# Side-chain swaps in a minibinder against a DUF1579 protein

Our target was a DUF1579 domain-containing protein from Bacteroidota. The site lay across several strands and their neighbouring loops, with a mixture of aromatic, aliphatic, polar and charged side chains.

Here is the target: MKILWVISAVLILSTSCTTQGKEKTAETAGLNHMTKDYGSLGKDAPKETEQWGQLAGEWECISKDLDRRDKENPQWYSNRATWQWEYVLGGHAVLNRYWQEDNSPNPVTKDFFATGIFIFNPKTSLWEAVVLNTRAHRISSKFQASFKDGKIEMHDGSGTWLVTFFNIKKNSFDWKYEVLKEDGGWKSISEISAKRKHKIGEFNI

We began with this 81-residue minibinder: MSDLEARLRAAADEAEAEIGDDDEDDPSFSLDDAEPDDDFDSPFAQAKAALLRLRKEGIEADPALVRKAKRLIRKQSERMR

Computed backbone of the complex, before any changes:
Amino acid sequence: MKILWVISAVLILSTSCTTQGKEKTAETAGLNHMTKDYGSLGKDAPKETEQWGQLAGEWECISKDLDRRDKENPQWYSNRATWQWEYVLGGHAVLNRYWQEDNSPNPVTKDFFATGIFIFNPKTSLWEAVVLNTRAHRISSKFQASFKDGKIEMHDGSGTWLVTFFNIKKNSFDWKYEVLKEDGGWKSISEISAKRKHKIGEFNI
Amino acid sequence: MSDLEARLRAAADEAEAEIGDDDEDDPSFSLDDAEPDDDFDSPFAQAKAALLRLRKEGIEADPALVRKAKRLIRKQSERMR
């Protein structure tokens, strides 16, 4: 009976009969196959791929967004988020996954999920990107980005918004989203601070 | 007609097709007050971008088109709030 097989398969939980006295090495060995692999630079990829690919890994983030619903009293609010960056296409491109935790005080940012794919074009010396998110529910137009002075700057060519990855270090980076104001000045409306999450098992060694 | 004005018209026409136009201007509405759109390619985001570029480059567009685009952006921003 297929129904009985499905129920039985779901109820199989492996409980270890092993005593606690010798668990140190088993903890380290048992988790390696579950460690997410975020890839590496491709052997024949443009070296510039590492400009963004240096972010490969998982990041614990604080997202800060400007609430402008009361234009006379705008206020910043914050959420925790997870951001993953991964080499894809044999290490010739990078992909990200971003999601916010559900304890957000702003219902507009609740259940927000985003992804994108990013590739360096050696003919133009620029990055090209498309992004998707659960609010827009479509693939963006092609964005362009460049790495200069240790920062990644992304835009759509309109000159009306700018995304910047900055203060990029091995285990931290900052991100901001700026919009053009009518007076020609720039205003930051969203910011992220990211800290690299440690690999599974680091605390056991 | 400038390339930016043509882009503004196309975006405004698409925006109007999506939500309609109420023909009510609000002279106190600022583009700076519009809710940011997570869809950078929406007709409202495109219209806002074109308006901001026209202003930054000092290019005057058809005033009726500018008012229409502002009404549509305001209407969408109010729906998002």
């Amino acid at each position: 009976m297929k129904i009985l097989w499905v129920i039985s398969a779901v109820l199989i939980l492996s409980t270890s009969c092993t005593t606690q006295g010798k668990e140190k090495t088993a903890e380290t060995a048992g988790l390696n196959h579950m460690t997410k692999d975020y890839g590496s630079l491709g052997k024949d990829a443009p070296k510039e791929t590492e400009q963004w690919g240096q972010l490969a890994g998982e990041w614990e983030c604080i997202s800060k967004d400007l609430d402008r619903r009361d234009k006379e009293n705008p206020q910043w609010y914050s959420n925790r988020a997870t951001w993953q960056w991964e080499y894809v296409l044999g290490g010739h491109a990078v992909l990200n996954r971003y999601w916010q935790e559900d304890n957000s005080p702003n219902p507009v940012t609740k259940d927000f999920f985003a992804t994108g794919i990013f590739i360096f074009n050696p003919k133009t010396s620029l990055w090209e990107a498309v992004v998707l998110n659960t609010r827009a529910h479509r693939i963006s137009s092609k964005f362009q980005a460049s790495f200069k002075d240790g920062k990644i700057e992304m835009h759509d060519g309109s000159g009306t918004w700018l995304v910047t990855f900055f203060n990029i270090k091995k285990n931290s980076f900052d991100w901001k989203y700026e919009v053009l104001k009518e007076d020609g000045g720039w205003k930051s409306i969203s910011e992220i601070s990211a800290k690299r999450k440690h690999k599974i098992g680091e605390f056991n060694i | 007609m400038s390339d930016l004005e043509a882009r503004l018209r196309a975006a405004a026409d698409e925006a109007e097709a999506e939500i309609g136009d109420d023909d009510e201007d609000d002279p106190s509405f600022s583009l700076d007050d519009a809710e940011p759109d997570d869809d950078f390619d929406s007709p409202f985001a495109q219209a806002k971008a074109a308006l901001l570029r026209l202003r930054k480059e000092g290019i005057e567009a058809d005033p009726a088109l500018v008012r229409k685009a502002k009404r549509l952006i305001r209407k969408q921003s109010e729906r998002m709030r």

It met the target mainly through a long acidic loop and its second helix. Every structure and every shift in binding came from computation, with nothing measured at the bench. Each design was compared with the best so far, which we will call the working design, and all swaps were in the binder.

## Asp39Tyr, Leu52Gly and Arg55Tyr

When Asp39Tyr, Leu52Gly and Arg55Tyr were introduced, predicted binding was greatly weakened. In the loop, Asp39 had formed a salt bridge with target Arg138. On the second helix, Leu52 had rested against target Thr160, Leu180 and Glu182, and Arg55 had hydrogen-bonded to the Glu182 backbone. The variant could not be placed reliably, and we could not tell which loss mattered most.

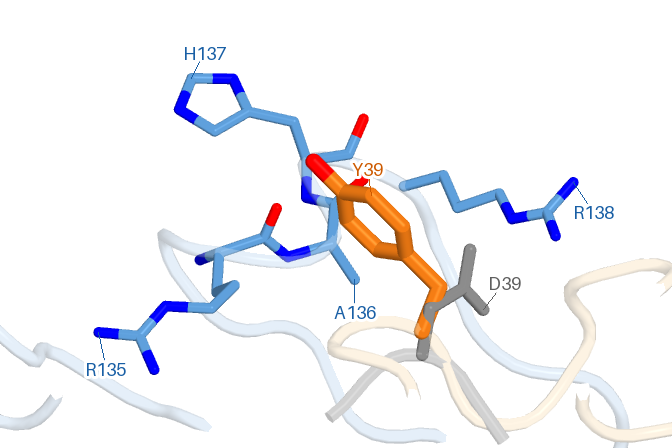
Asp39Tyr overlaid on the earlier pose near target Ala136 and Arg138, with the old side chain gray, the new one orange and target residues blue. Each close-up shows one of several predicted models, with close polar atoms joined by dashes; some don't hold up in repeat predictions, and the text doesn't count them.

## Phe40Tyr, Arg55Leu and Lys70Tyr

With Phe40Tyr, Arg55Leu and Lys70Tyr, what we saw was much looser predicted binding. Phe40 had nestled among target Phe143, Trp161 and Tyr177, where an added hydroxyl might be costly to bury. But leucine also removed the hydrogen-bonding group of Arg55, and Lys70, on the third helix, had grazed target Glu182. No dependable structure emerged, and the cause stayed open.

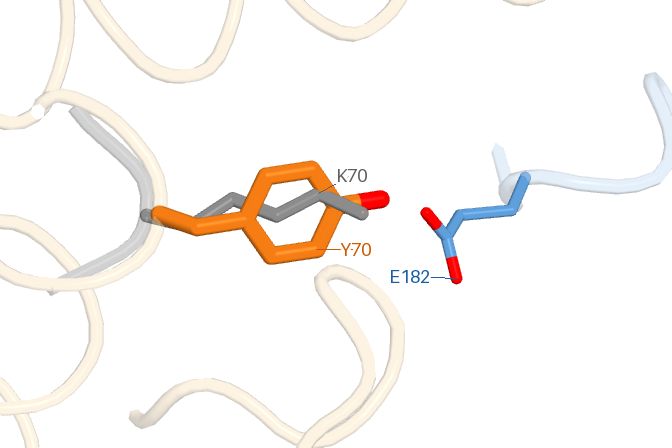
Lys70Tyr overlaid on the earlier pose beside target Glu182.

## Leu31Lys, Asp41Thr and Arg55Glu

Leu31Lys, Asp41Thr and Arg55Glu were expected to leave the binder far less able to bind. Leu31 and Arg55 had both touched target Glu182, while Asp41 had hydrogen-bonded to target Ser141. A glutamate at 55 might repel Glu182, though we had no trustworthy pose to check.

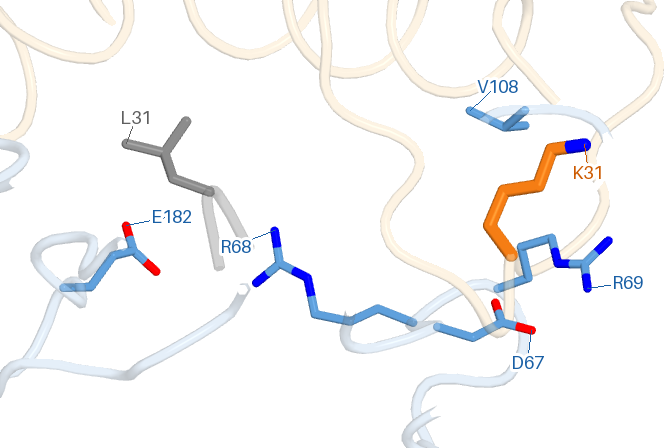
Leu31Lys overlaid on the earlier pose, with target Arg68, Val108 and Glu182.

## Asp32Tyr, Asp41Asn and Arg81Asp

With Asp32Tyr, Asp41Asn and Arg81Asp in place, the binder was predicted to fall far short of the working design. Asp32 had linked two target loops through hydrogen bonds to Arg68 and Glu182, whereas the binder's terminal Arg81 had only brushed the target. The new arrangement was too uncertain to interpret.

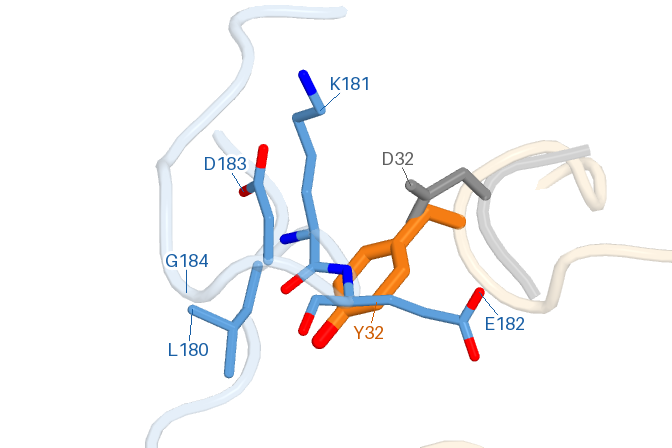
Asp32Tyr overlaid on the earlier pose near target Lys181 and Glu182.

## Asp41Asn

In predicted binding, the Asp41Asn variant was essentially unchanged. Asparagine kept the hydrogen bond to the backbone of target Ser141 and added one to that of Ile139, suggesting that charge was dispensable here. It also pointed to the other two swaps, or the combination, as the previous design's problem. We kept the starting sequence.

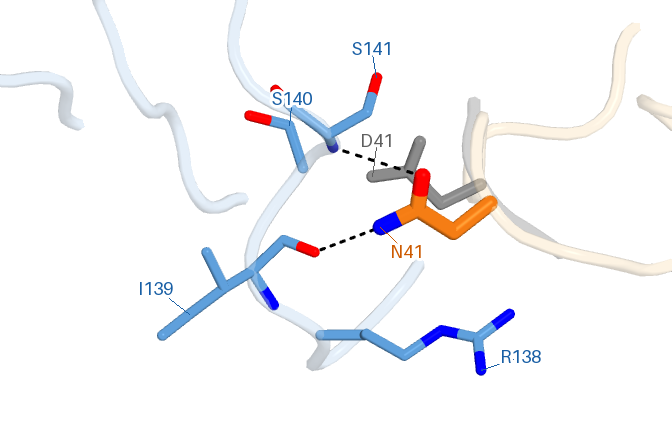
Asp41Asn beside target Ile139, Ser140 and Ser141.

## Asp38Phe

Binding was computed for Asp38Phe, which helped. In the loop, aspartate had formed a salt bridge with target Arg135. Phenylalanine gave that up but still lay against Arg135, reached target Val108 and Phe112, and kept the backbone hydrogen bond to Asn133. Covering this nonpolar patch probably repaid the lost charge pair. Elsewhere, binder Leu31 and Met80 gained backbone hydrogen bonds, while Asp41 lost a bond to target Ser141. This became the working design.

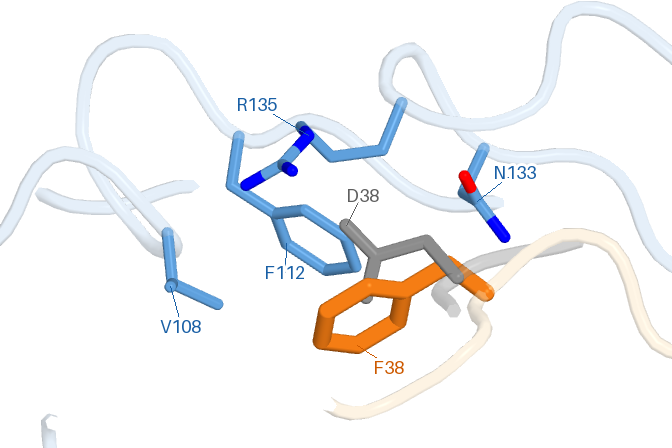
Asp38Phe among target Val108, Phe112, Asn133 and Arg135.

## Ala34Val, Arg55Lys and Ser77Asp

When Ala34Val, Arg55Lys and Ser77Asp were added, predicted binding improved. Val34 kept alanine's backbone hydrogen bond to target Arg68. Lys55 stayed against target Glu182 without the salt bridge that arginine had by then formed, and Asp77, on the third helix, made no lasting contact.

Those local changes hardly explained the gain. The loop may have settled better, since binder Glu35 now engaged target Arg68 and binder Phe38 reached target Tyr177. All three swaps were carried forward.

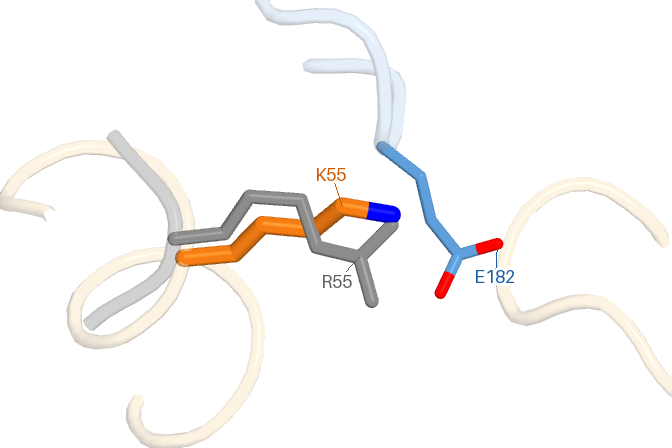
Arg55Lys beside target Glu182.

## Asp23Glu and Gln76His

On introducing Asp23Glu and Gln76His, we saw predicted binding hold steady. Neither loop position 23 nor third-helix position 76 engaged the target consistently, before or after. Neither swap was kept.

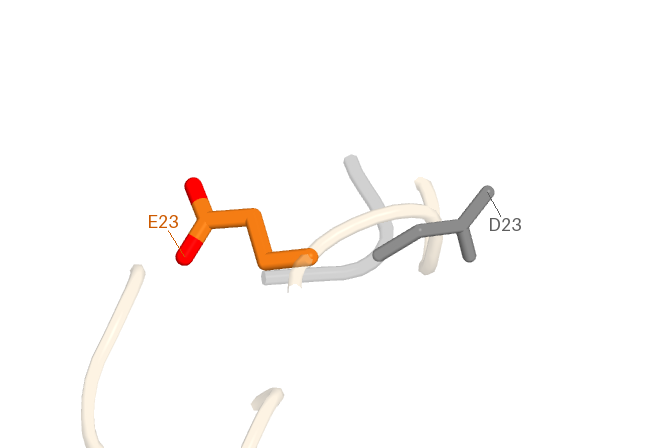
Asp23Glu, with no target residue near enough to draw.

## Gln76His

Gln76His alone was expected to leave the binder about as able to bind as before. Histidine again found no stable partner, so the previous tie was unlikely to have hidden two opposing effects. The working design stood.

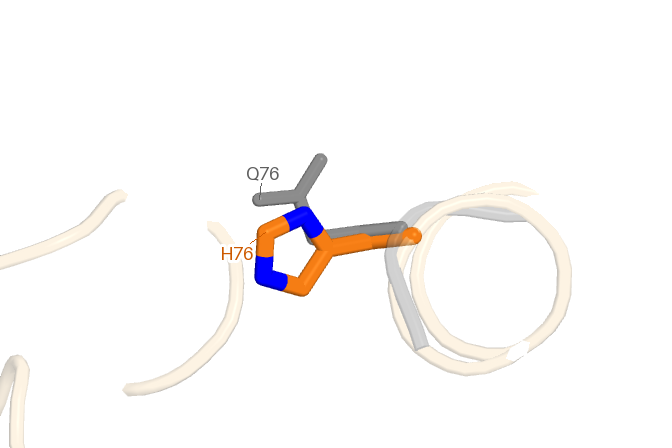
Gln76His, with no target residue within drawing range.

## Asp37Lys and Asp41Glu

With Asp37Lys and Asp41Glu in its loop, the binder was predicted to outbind the working design. Position 37 only skimmed target Arg135 and Ala136 either way. Asp41 had been left touching just target Ser140, whereas the longer glutamate also reached Lys142 and hydrogen-bonded to the Ser141 backbone.

Meanwhile, binder Lys55 gained a salt bridge to target Glu182, and binder Lys56 met target Leu180. Extra reach at 41 was a plausible explanation, but neither swap was tested alone. Both entered the working design.

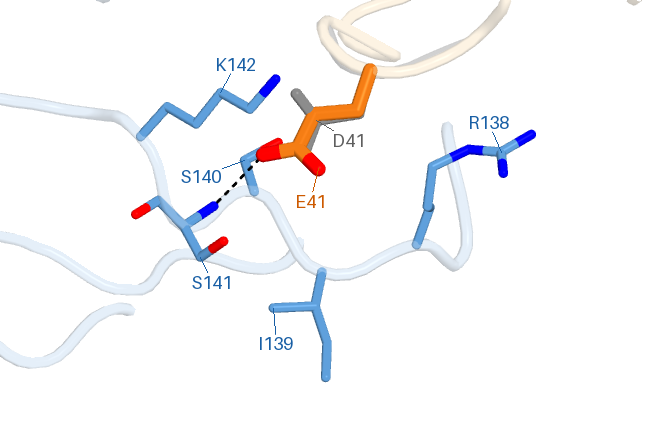
Asp41Glu alongside target Ser140, Ser141 and Lys142.

## Glu41Ile

In predicted binding, the Glu41Ile variant was severely impaired. Isoleucine touched target Arg138 and Ser140 but lost Lys142 and could not hydrogen-bond to Ser141. Recall that neutral asparagine had been tolerated: together, these results suggested a need for a polar group able to meet the target backbone. Glu41 stayed.

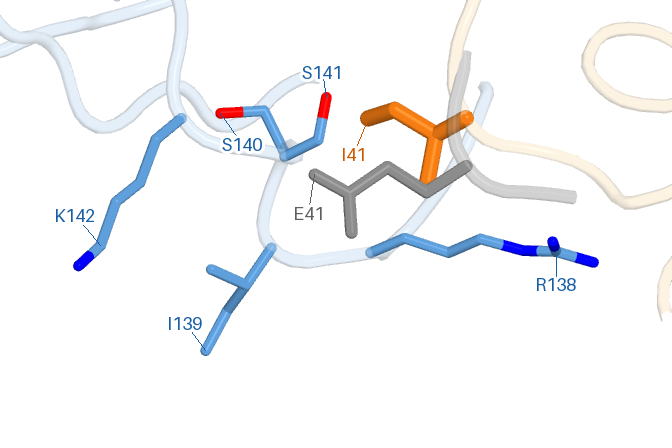
Glu41Ile alongside target Arg138, Ser140, Ser141 and Lys142.

## Phe38Asp

Binding was computed for Phe38Asp, which hurt it greatly. Aspartate recovered the salt bridge with target Arg135 and touched Trp5, but gave up Val108, Phe112, Tyr177 and the bond to Asn133. Binder Glu41 also lost its bond to target Ser141. A charge pair was apparently a poor substitute for the ring's nonpolar contacts, and we retained Phe38.

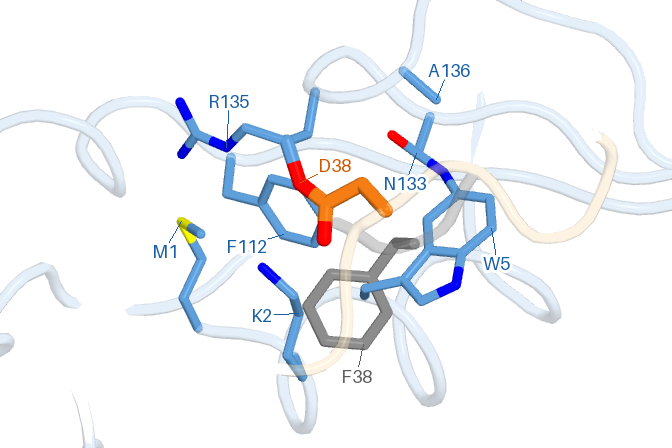
Phe38Asp with target Trp5, Phe112, Asn133 and Arg135.

## Asp32Glu

When Asp32Glu was introduced into the loop, modelled binding was sharply weakened. Glutamate preserved the hydrogen bonds to target Arg68 and Glu182, but no longer fitted snugly against Glu182, and its charge now lay near target Asp183. Binder Lys70 also lost a salt bridge to Glu182. Since aspartate had itself sat near a like charge, the extra methylene may have mattered more than repulsion. We kept Asp32.

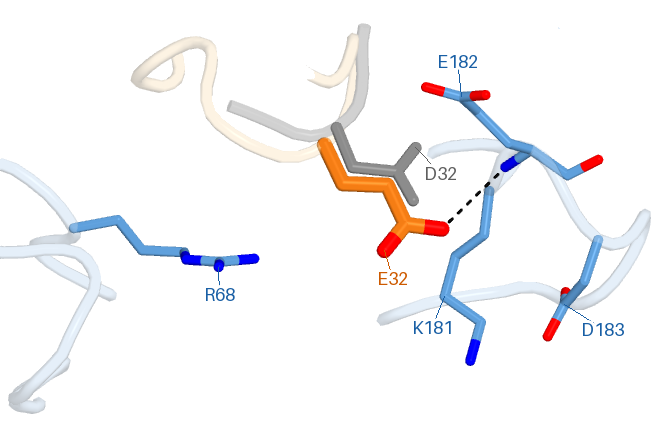
Asp32Glu among target Arg68, Lys181, Glu182 and Asp183.

## Ser28Asp

With Ser28Asp, what we saw was looser predicted binding. Serine had only grazed target Lys71, and aspartate held no contact. Farther along the loop, however, binder Val34 and Glu35 lost their hydrogen bonds to target Arg68. New salt bridges appeared with target Asp65, Arg68 and Arg138, but seemingly did not compensate. The effect looked indirect, and the swap was dropped.

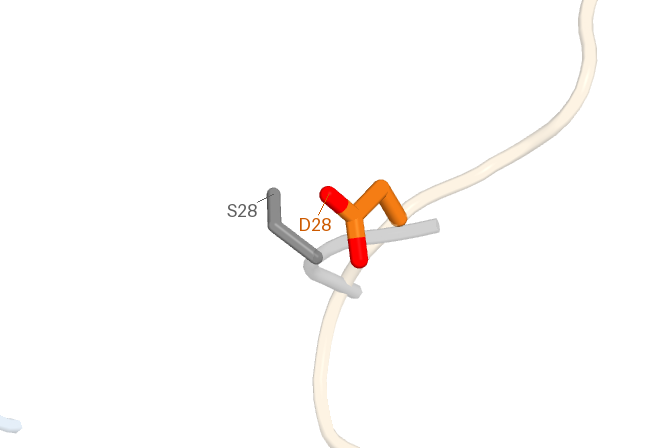
Ser28Asp, with no target residue close enough to show.

## Pro36Val and Arg53Gln

Pro36Val and Arg53Gln were expected to leave the binder less able to bind. Proline had leaned on target Ile189 and may have stiffened the loop; valine lost that contact. On the second helix, Gln53 kept arginine's hydrogen bond to the backbone of target Ser158 but slipped away from Thr160. Either swap could have been responsible, and neither went forward.

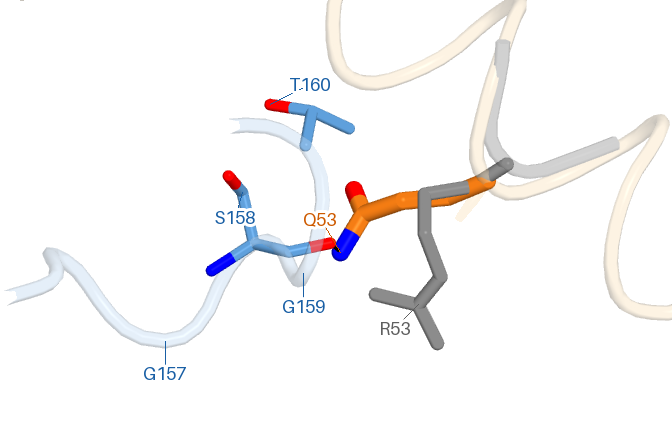
Arg53Gln near target Ser158 and Thr160.

## Ser28Asp, Phe38Asp and Glu60Lys

With Ser28Asp, Phe38Asp and Glu60Lys in place, the binder was predicted to underperform the working design by a wide margin. Loop residues Asp28 and Lys60 had no consistent partners. Asp38 bonded to both target Asn133 and Arg135, yet lacked the ring's contacts with Val108, Phe112 and Tyr177. This agreed with the single swaps at 28 and 38, while leaving the effect of Glu60Lys unknown. None was kept.

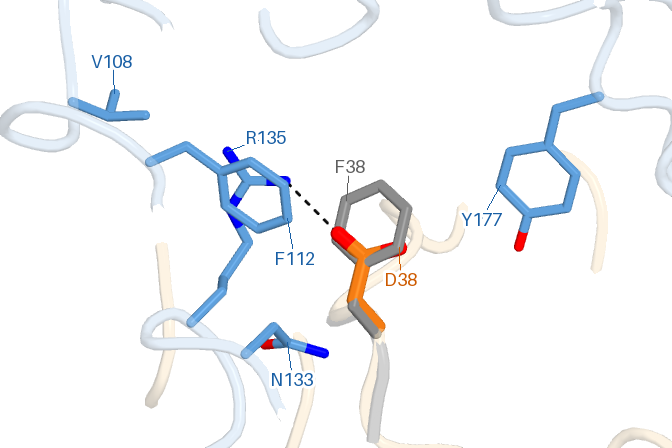
Phe38Asp among target Val108, Phe112, Asn133, Arg135 and Tyr177.

## What this target asked of a binder

The best design overall carried Ala34Val, Asp37Lys, Asp38Phe, Asp41Glu, Arg55Lys and Ser77Asp. It was predicted to bind far better than the start, with a confidently modelled interface.

Here is its sequence: MSDLEARLRAAADEAEAEIGDDDEDDPSFSLDDVEPKFDFESPFAQAKAALLRLKKEGIEADPALVRKAKRLIRKQDERMR

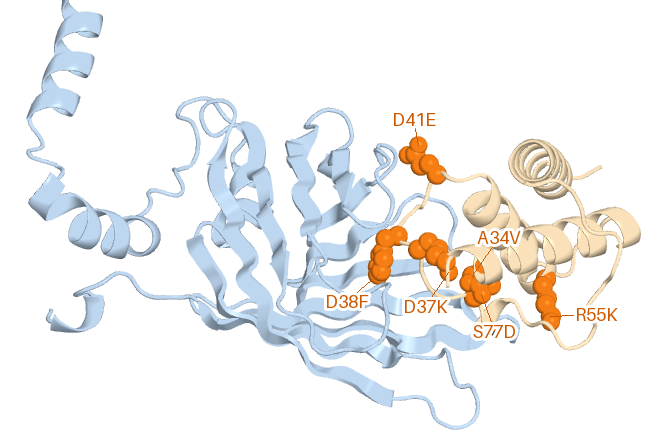
The whole final complex, with the target pale blue, the binder pale orange and side chains that differ from the start as orange spheres.

So what should we take away? The predictions favored a binder loop that laid aromatic rings on the target's nonpolar surface. Phe38, against target Val108, Phe112 and Tyr177, had the clearest support, having been tested alone in both directions. Phe40 and Pro36 also made nonpolar contacts, though they were changed only alongside other residues.

Around those rings, the predictions favored polar side chains of suitable length: a short aspartate at 32, and a hydrogen-bonding residue such as glutamate at 41. The best design also paired binder Asp33 and Asp39 with target Lys71 and Arg138, set Leu52 and Arg53 against target Thr160, and offered Lys55 and Lys70 to target Glu182, although their separate contributions were not isolated.

The predictions argued against aspartate at 38 or 28, isoleucine at 41, and even the modest lengthening of Asp32 to glutamate. At this site, extra salt bridges did not appear to repay the loss of aromatic contacts or of the loop's hydrogen bonds.